# Substitutions in a nanobody against a molybdopterin synthase sulfur carrier subunit

How should a binder meet a surface where hydrophobic side chains, exposed backbone and charges of both signs lie close together? That was the problem posed by this site on the molybdopterin synthase sulfur carrier subunit from a Planctomycetaceae bacterium. Covering nonpolar groups is generally favorable, but any polar group stripped of water along the way needs a new partner.

Target sequence: MNVQIRLFAAARDVAGCDRVEVLLPDMATAADLRTAISKQYPKLDASIRHSLLAINNQYADDATIIPANADIAWIPPVSGG

Starting nanobody (VHH, 122 residues): QVQLVESGGGLVQAGGSLRLSCAASGSLSSLEYLGWYRQAPGKQRELVAVIIDGVLIRYADSVEGRSTISSDNAKNTVYLQLSSLKPEDTAVYYCNAERPEDEETGGETRYWGQGTQVTVSS

Predicted complex (target, then binder):
Amino acid sequence: MNVQIRLFAAARDVAGCDRVEVLLPDMATAADLRTAISKQYPKLDASIRHSLLAINNQYADDATIIPANADIAWIPPVSGG
Amino acid sequence: QVQLVESGGGLVQAGGSLRLSCAASGSLSSLEYLGWYRQAPGKQRELVAVIIDGVLIRYADSVEGRSTISSDNAKNTVYLQLSSLKPEDTAVYYCNAERPEDEETGGETRYWGQGTQVTVSS
Repeated sequence: MNVQIRLFAAARDVAGCDRVEVLLPDMATAADLRTAISKQYPKLDASIRHSLLAINNQYADDATIIPANADIAWIPPVSGG
Repeated sequence: QVQLVESGGGLVQAGGSLRLSCAASGSLSSLEYLGWYRQAPGKQRELVAVIIDGVLIRYADSVEGRSTISSDNAKNTVYLQLSSLKPEDTAVYYCNAERPEDEETGGETRYWGQGTQVTVSS
């Protein structure tokens, strides 16, 4: 399945666009999505390491199954932790 | 084209509180990302708080538990409430917004306010 990830702030700048498409197997988890982003968009790898993923306006843990047609947003890291 | 105007800064004693406001000249609902940044003298600008889609909130650890970001679509305004202020919070605070890219209209999709000075005295 193809999913779109909305990008903001520094990740948007690095990507040069406000969203990216990522190819996933069906029933992929949020952890699988982080791995797929790292492979398909290597220049975003540093950005995703400390970013939070939100799926359908809720923060997702790594075990969350990504539903079809999910609204996925990449919440940027904040400085100083 | 959106303009952002900050207000609510000033001089305040340590332990005090301030509410910063950021008024947008256009509809706030078209701005998916709304954030507050700050820059102290000699330091790089840092993200303080963000609200995405009006519901997804993230804070910097330095203000976690002492700040609240919110938005009011009826007033086209985003707020940052700061409490238990410390001298280390002294900075210029900037409002920042992003809207989705629209191939049909183009134009700017990221906006910054002019900044409002917050000074915390001991």

All structures and binding outcomes here were computed, and none was measured. Numbering is sequential along each chain and follows no antibody scheme.

In the starting model, the binder's Y33 (CDR1) and I52 (CDR2) lay against target F8, while its E32 and D53 formed salt bridges with target R6. CDR3 met target R12, D13 and their neighbors. Each variant was built on the current lead, the best design up to that point, beginning with this one.

## I52->F and T109->E

The predicted effect of I52->F with T109->E on binding was strongly negative. Binder I52 had rested on target F8 and I75, and binder T109 had hydrogen-bonded to target R12. The variant could not be placed reliably on the target, so its new contacts were unknown. A phenyl ring may have been too bulky at position 52, but the two substitutions were not separated.

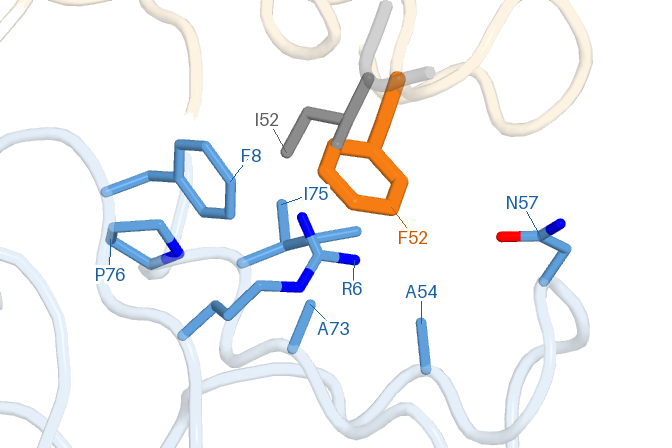
I52->F is shown near target F8, I75 and P76, with the old side chain in gray, the new one in orange and target residues in blue. Only one of the repeated predictions is pictured each time, with dashes for its possible hydrogen bonds; only those that persist from model to model count as bonds in the text.

## I52->R and E101->D

Relative to the current lead, I52->R with E101->D made the nanobody a much poorer predicted binder. No dependable binding geometry emerged. Arginine brought a long, charged side chain to a hydrophobic contact. Aspartate shortened a CDR3 residue that had formed a salt bridge with target R12 and lain against target C17 and D18. Either change could have been responsible.

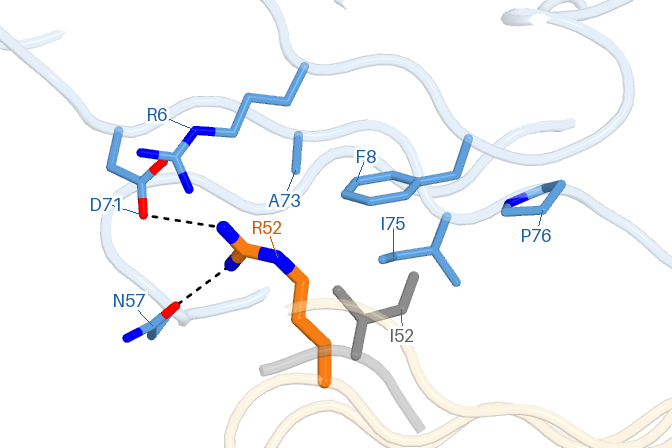
I52->R is shown with target R6, F8, D71 and I75.

## P100->K and R110->I

With P100->K and R110->I in CDR3, modelling suggested that binding would be about the same. Binder P100 had only grazed target D18 and R19, whereas K100 lay against R19 despite their shared positive charge. Binder R110 had formed a salt bridge with target D13 and a hydrogen bond to the backbone of target A9. I110 gave these up for contact with target R12, also removing a positive charge near that arginine. Gains and losses may have cancelled, and neither substitution was kept.

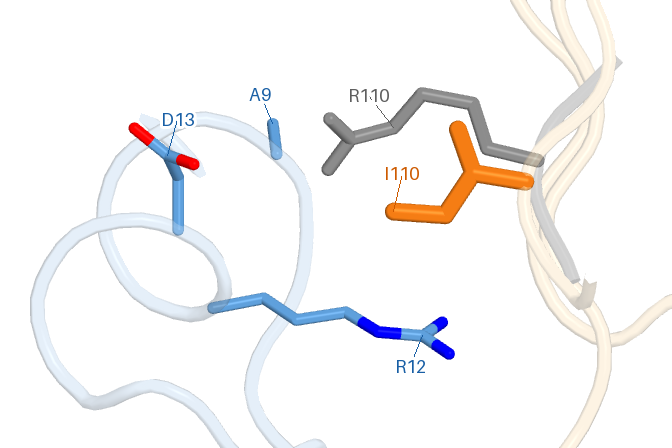
R110->I is shown beside target A9, R12 and D13.

## E32->Y and D53->E

The computed verdict on E32->Y with D53->E was a severely impaired binder. Both original residues, in CDR1 and CDR2 respectively, had paired with target R6. Tyrosine removed one negative charge, and glutamate lengthened the arm carrying the other. This plausibly disturbed the pairing, although the modelled complex was too uncertain to show it.

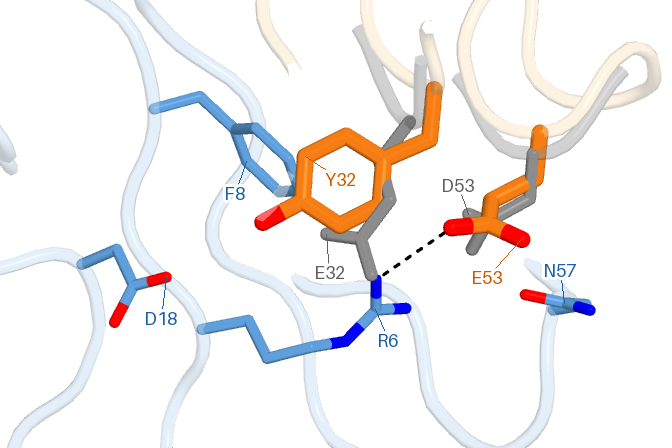
E32->Y and D53->E are shown with target R6, F8, D18 and N57.

## L56->R and T109->Q

For the binder carrying L56->R and T109->Q, predicted association was strongly disfavored relative to the current lead. Binder L56 in CDR2 had covered target A54, N57, Q58 and Y59, an uncharged patch offering arginine no obvious partner. Glutamine can hydrogen-bond as T109 did to target R12, but it reaches farther. With no trustworthy placement of the variant, the cause remained open.

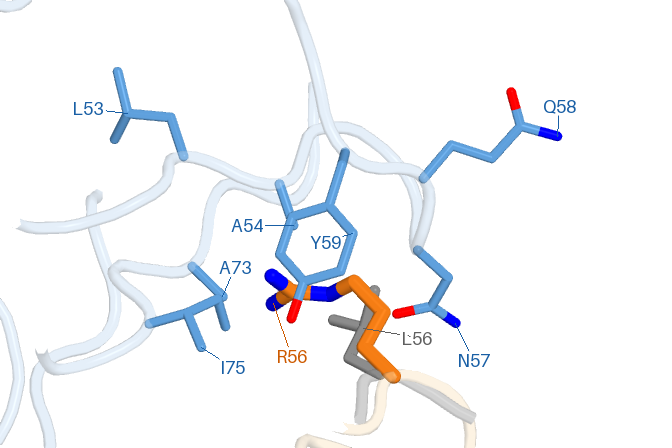
L56->R is laid onto the earlier design's pose, near target A54, N57, Q58 and Y59.

## I52->V and I57->T

According to the structural model, I52->V with I57->T increased binding to the target. Valine, one carbon smaller than isoleucine, kept the contacts with target F8 and I75. Binder T57 kept the backbone hydrogen bond to target Y59, and nearby binder D53 gained a hydrogen bond to target N57. The smaller side chains may have let CDR2 settle more comfortably, but neither could be credited alone. Both were carried forward in the new lead.

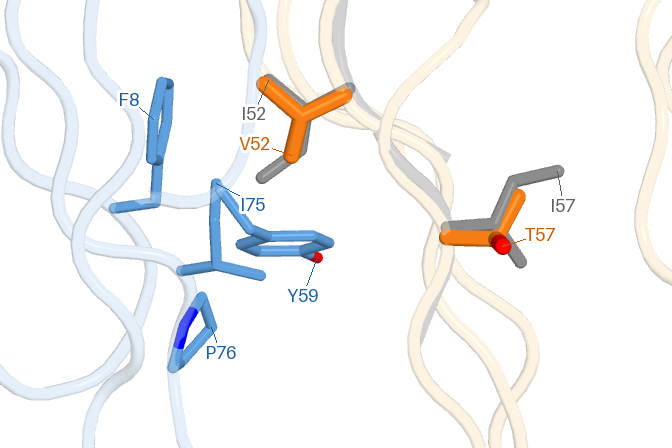
I52->V and I57->T are shown with target F8, Y59, I75 and P76.

## V52->Y

V52->Y had a strongly negative effect on predicted binding. Tyrosine still touched target F8 and I75, reached target A73 and hydrogen-bonded to target R6. However, binder D53 lost its salt bridge to R6, and binder E101 lost its packing against target C17 and D18. The ring apparently made its own contacts at the expense of others, which fitted the earlier results with phenylalanine and arginine here. V52 stayed.

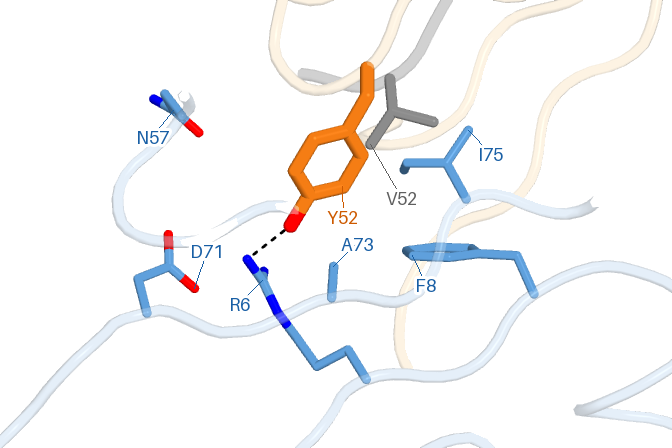
V52->Y is shown among target R6, F8, A73 and I75.

## R99->Y

Compared with the current lead, R99->Y made the nanobody a far better predicted binder. In the lead, this CDR3 arginine had only brushed target R12, whereas Y99 hydrogen-bonded to it through the backbone. Elsewhere, binder E32 gained packing against target R6 while nearing the like charge of target D18, and framework A60 met target S79. Binder L56 lost contact with target A54 and Q58.

No direct contact by the ring explained so large a gain. Tyrosine may instead have supported a suitable loop shape. This variant became the current lead.

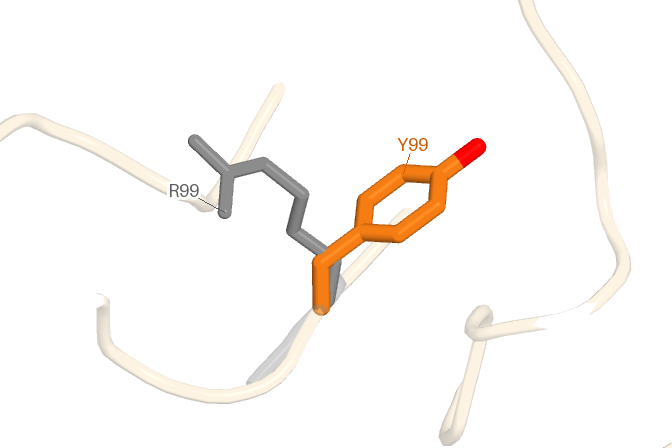
R99->Y is shown with no target residue close enough to be drawn.

## Y99->S

With Y99->S, binding was expected to be compromised. Serine kept the backbone hydrogen bond to target R12, so that bond alone could not explain tyrosine's advantage. Binder L56 regained its earlier contacts, but packing was lost between binder E32 and target R6, and between binder R110 and target R12. These shifts suggested an indirect, structural role for the ring, and Y99 was retained.

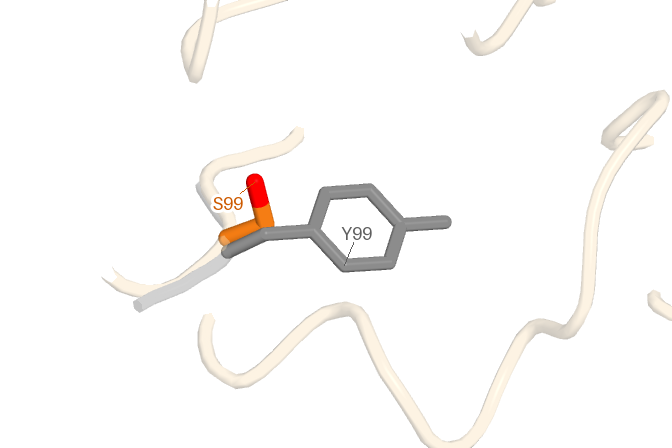
Y99->S is shown without target residues, as none lies near enough.

## E98->T

The E98->T variant was judged a much weaker binder in the model. Binder E98 in CDR3 had lain against target F8, hydrogen-bonded to the backbone of target A9 and formed a salt bridge with target R12. Threonine merely rested against R12, and binder E101 also lost contacts with target C17 and D18. A short, neutral side chain probably lacked both the reach and the charge for this position. The lead kept E98.

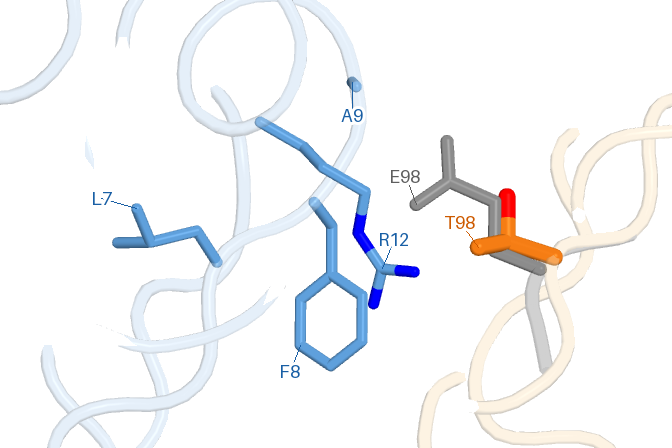
E98->T is shown with target L7, F8, A9 and R12.

## R58->H

With R58->H, computed association was less favorable than for the current lead. Binder R58 in CDR2 had hydrogen-bonded to the target backbone at H50, I75, P76 and G81 while lying along target L52, I75 and V78. Histidine kept contact with L52 and V78 but made none of those bonds. Arginine's long chain and spread of donors suit exposed backbone carbonyls, which a compact imidazole probably could not reach. The substitution was dropped.

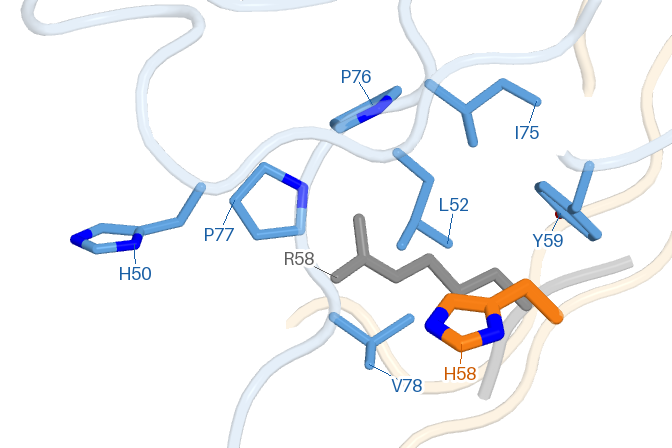
R58->H is shown with target H50, L52, I75, P76 and V78.

## E98->L

In the structural model, E98->L sharply decreased binding. Leucine could in principle cover target F8, but it could reproduce neither glutamate's hydrogen bond to target A9 nor its salt bridge with target R12. That explanation rested on chemistry alone, because the variant had no reliable pose. The lead was unchanged.

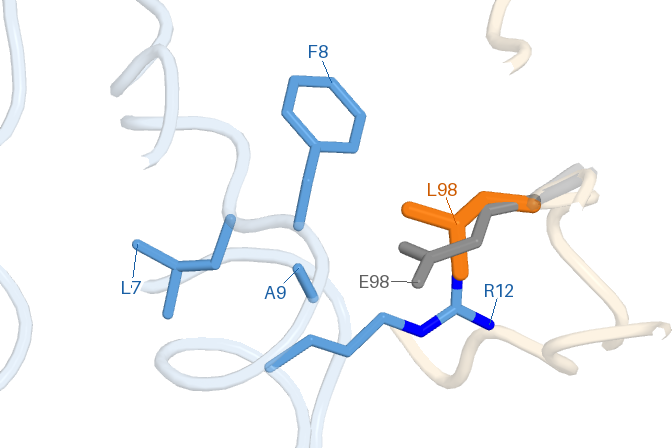
E98->L is overlaid on the earlier design's pose, beside target F8, A9 and R12.

## R110->P

The modelled effect of R110->P on binding was negative. Arginine had paired with target D13 and leaned against target R12. Proline made no consistent target contact, and neighboring binder T109 lost its hydrogen bond to R12. The earlier variant containing I110 had also lacked the salt bridge yet held level, so lost packing or proline's constrained backbone may have mattered more than charge. That comparison was loose, since it involved another lead and a second substitution. R110 stayed.

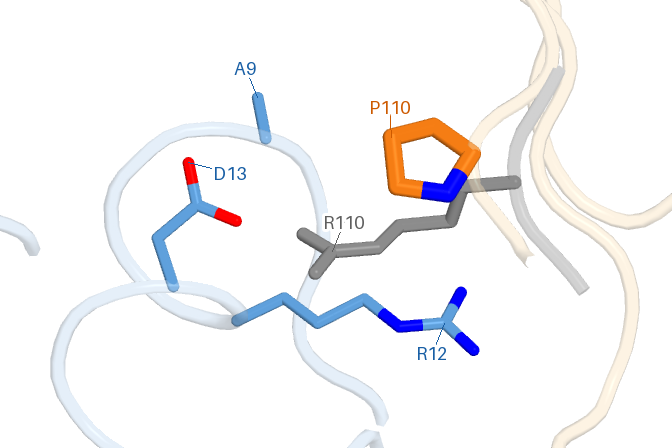
R110->P is shown near target A9, R12 and D13.

## V55->S and T109->I

Against the current lead, V55->S with T109->I gave a poorer predicted binder. Binder V55 in CDR2 had packed against target N57, which the smaller serine scarcely reached. Isoleucine lacked threonine's hydroxyl, and the hydrogen bond to target R12 gave way to a glancing contact. Each substitution weakened a contact, so either could have contributed, and neither was kept.

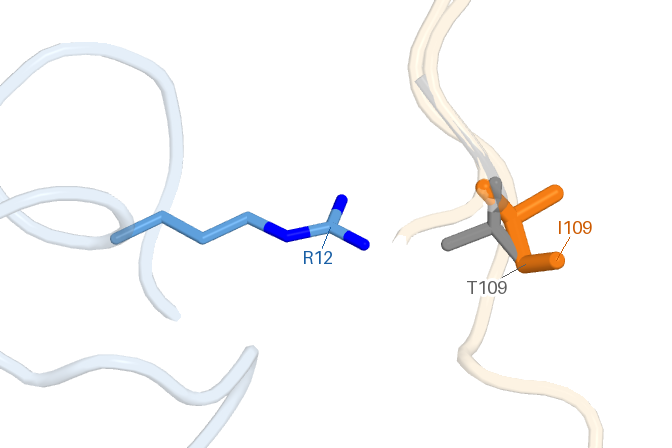
T109->I is shown beside target R12.

## Y33->S

The model indicated that Y33->S would badly compromise binding. The CDR1 tyrosine had spanned target F8 and P76, whereas serine touched only F8. Target R12 also changed partners, losing its salt bridge with binder E98 and gaining one with binder E32. Removing the ring probably uncovered part of the hydrophobic patch and unsettled the adjoining polar network. Y33 was retained.

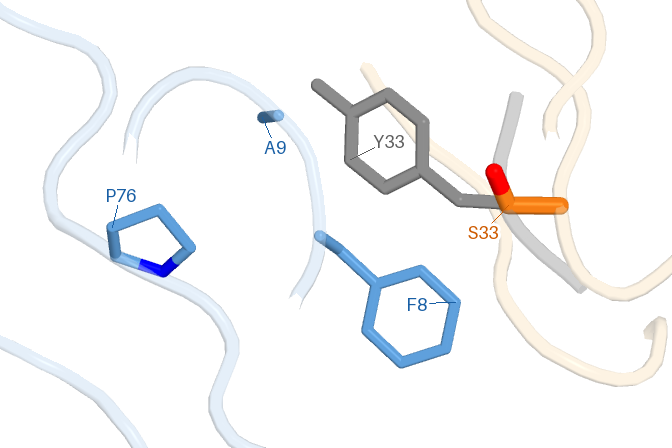
Y33->S is shown with target F8, A9 and P76.

## E98->Y

For E98->Y, the prediction was a greatly impaired binder. Tyrosine preserved the contact with target F8 and the hydrogen bond to the backbone of target A9, but it could only pack against target R12. Binder A60 and E101 lost contacts as well. Threonine, leucine and tyrosine differ widely in shape but all lack a negative charge, making the salt bridge the likeliest common loss. E98 stayed.

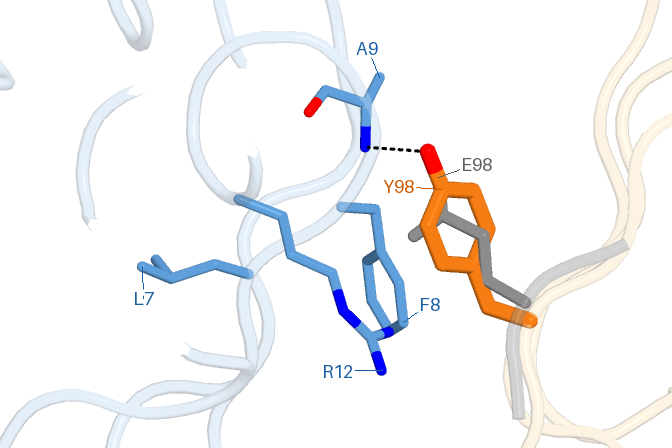
E98->Y is shown among target L7, F8, A9 and R12.

## The design carrying I52->V, I57->T and R99->Y

The best design overall carried these three substitutions. It was predicted to bind far better than the starting nanobody, with a confidently modelled interface.

Final sequence: QVQLVESGGGLVQAGGSLRLSCAASGSLSSLEYLGWYRQAPGKQRELVAVIVDGVLTRYADSVEGRSTISSDNAKNTVYLQLSSLKPEDTAVYYCNAEYPEDEETGGETRYWGQGTQVTVSS

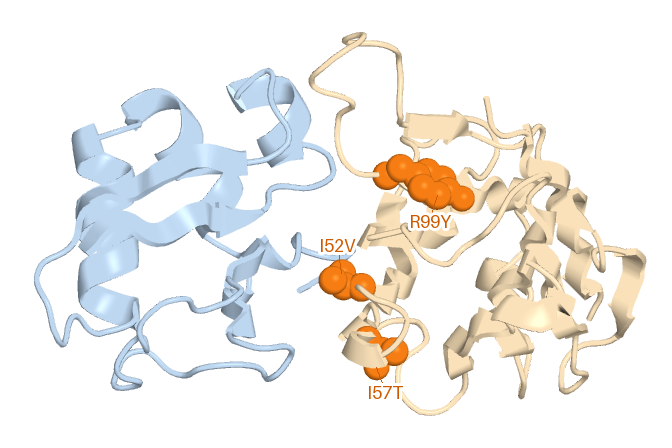
The whole final complex is shown with the target in pale blue, the binder in pale orange and the side chains that differ from the start as orange spheres.

## What this target wants from a binder

Over the hydrophobic patch of target F8, I75 and P76, the predictions favored an aromatic ring at binder position 33 and a compact aliphatic residue at 52, where valine was accompanied by threonine at 57. Beside that patch, they favored glutamate at 98 to pair with target R12, and arginine at 58 to bond with exposed target backbone. Tyrosine was preferred at 99, apparently for an indirect reason.

Support was less direct for the binder's acidic E32 and D53 near target R6, its nonpolar V55 and L56 near target N57, and its hydrogen-bonding T109, because these were changed only in pairs. Framework E46, L47 and A60 met the target's C-terminal stretch but were never varied.

The predictions disfavored bulky residues at binder position 52, neutral replacements at 98, serine at 33 or 99, histidine at 58 and proline at 110. They also gave reason to distrust a side chain that gains contacts of its own while displacing those around it.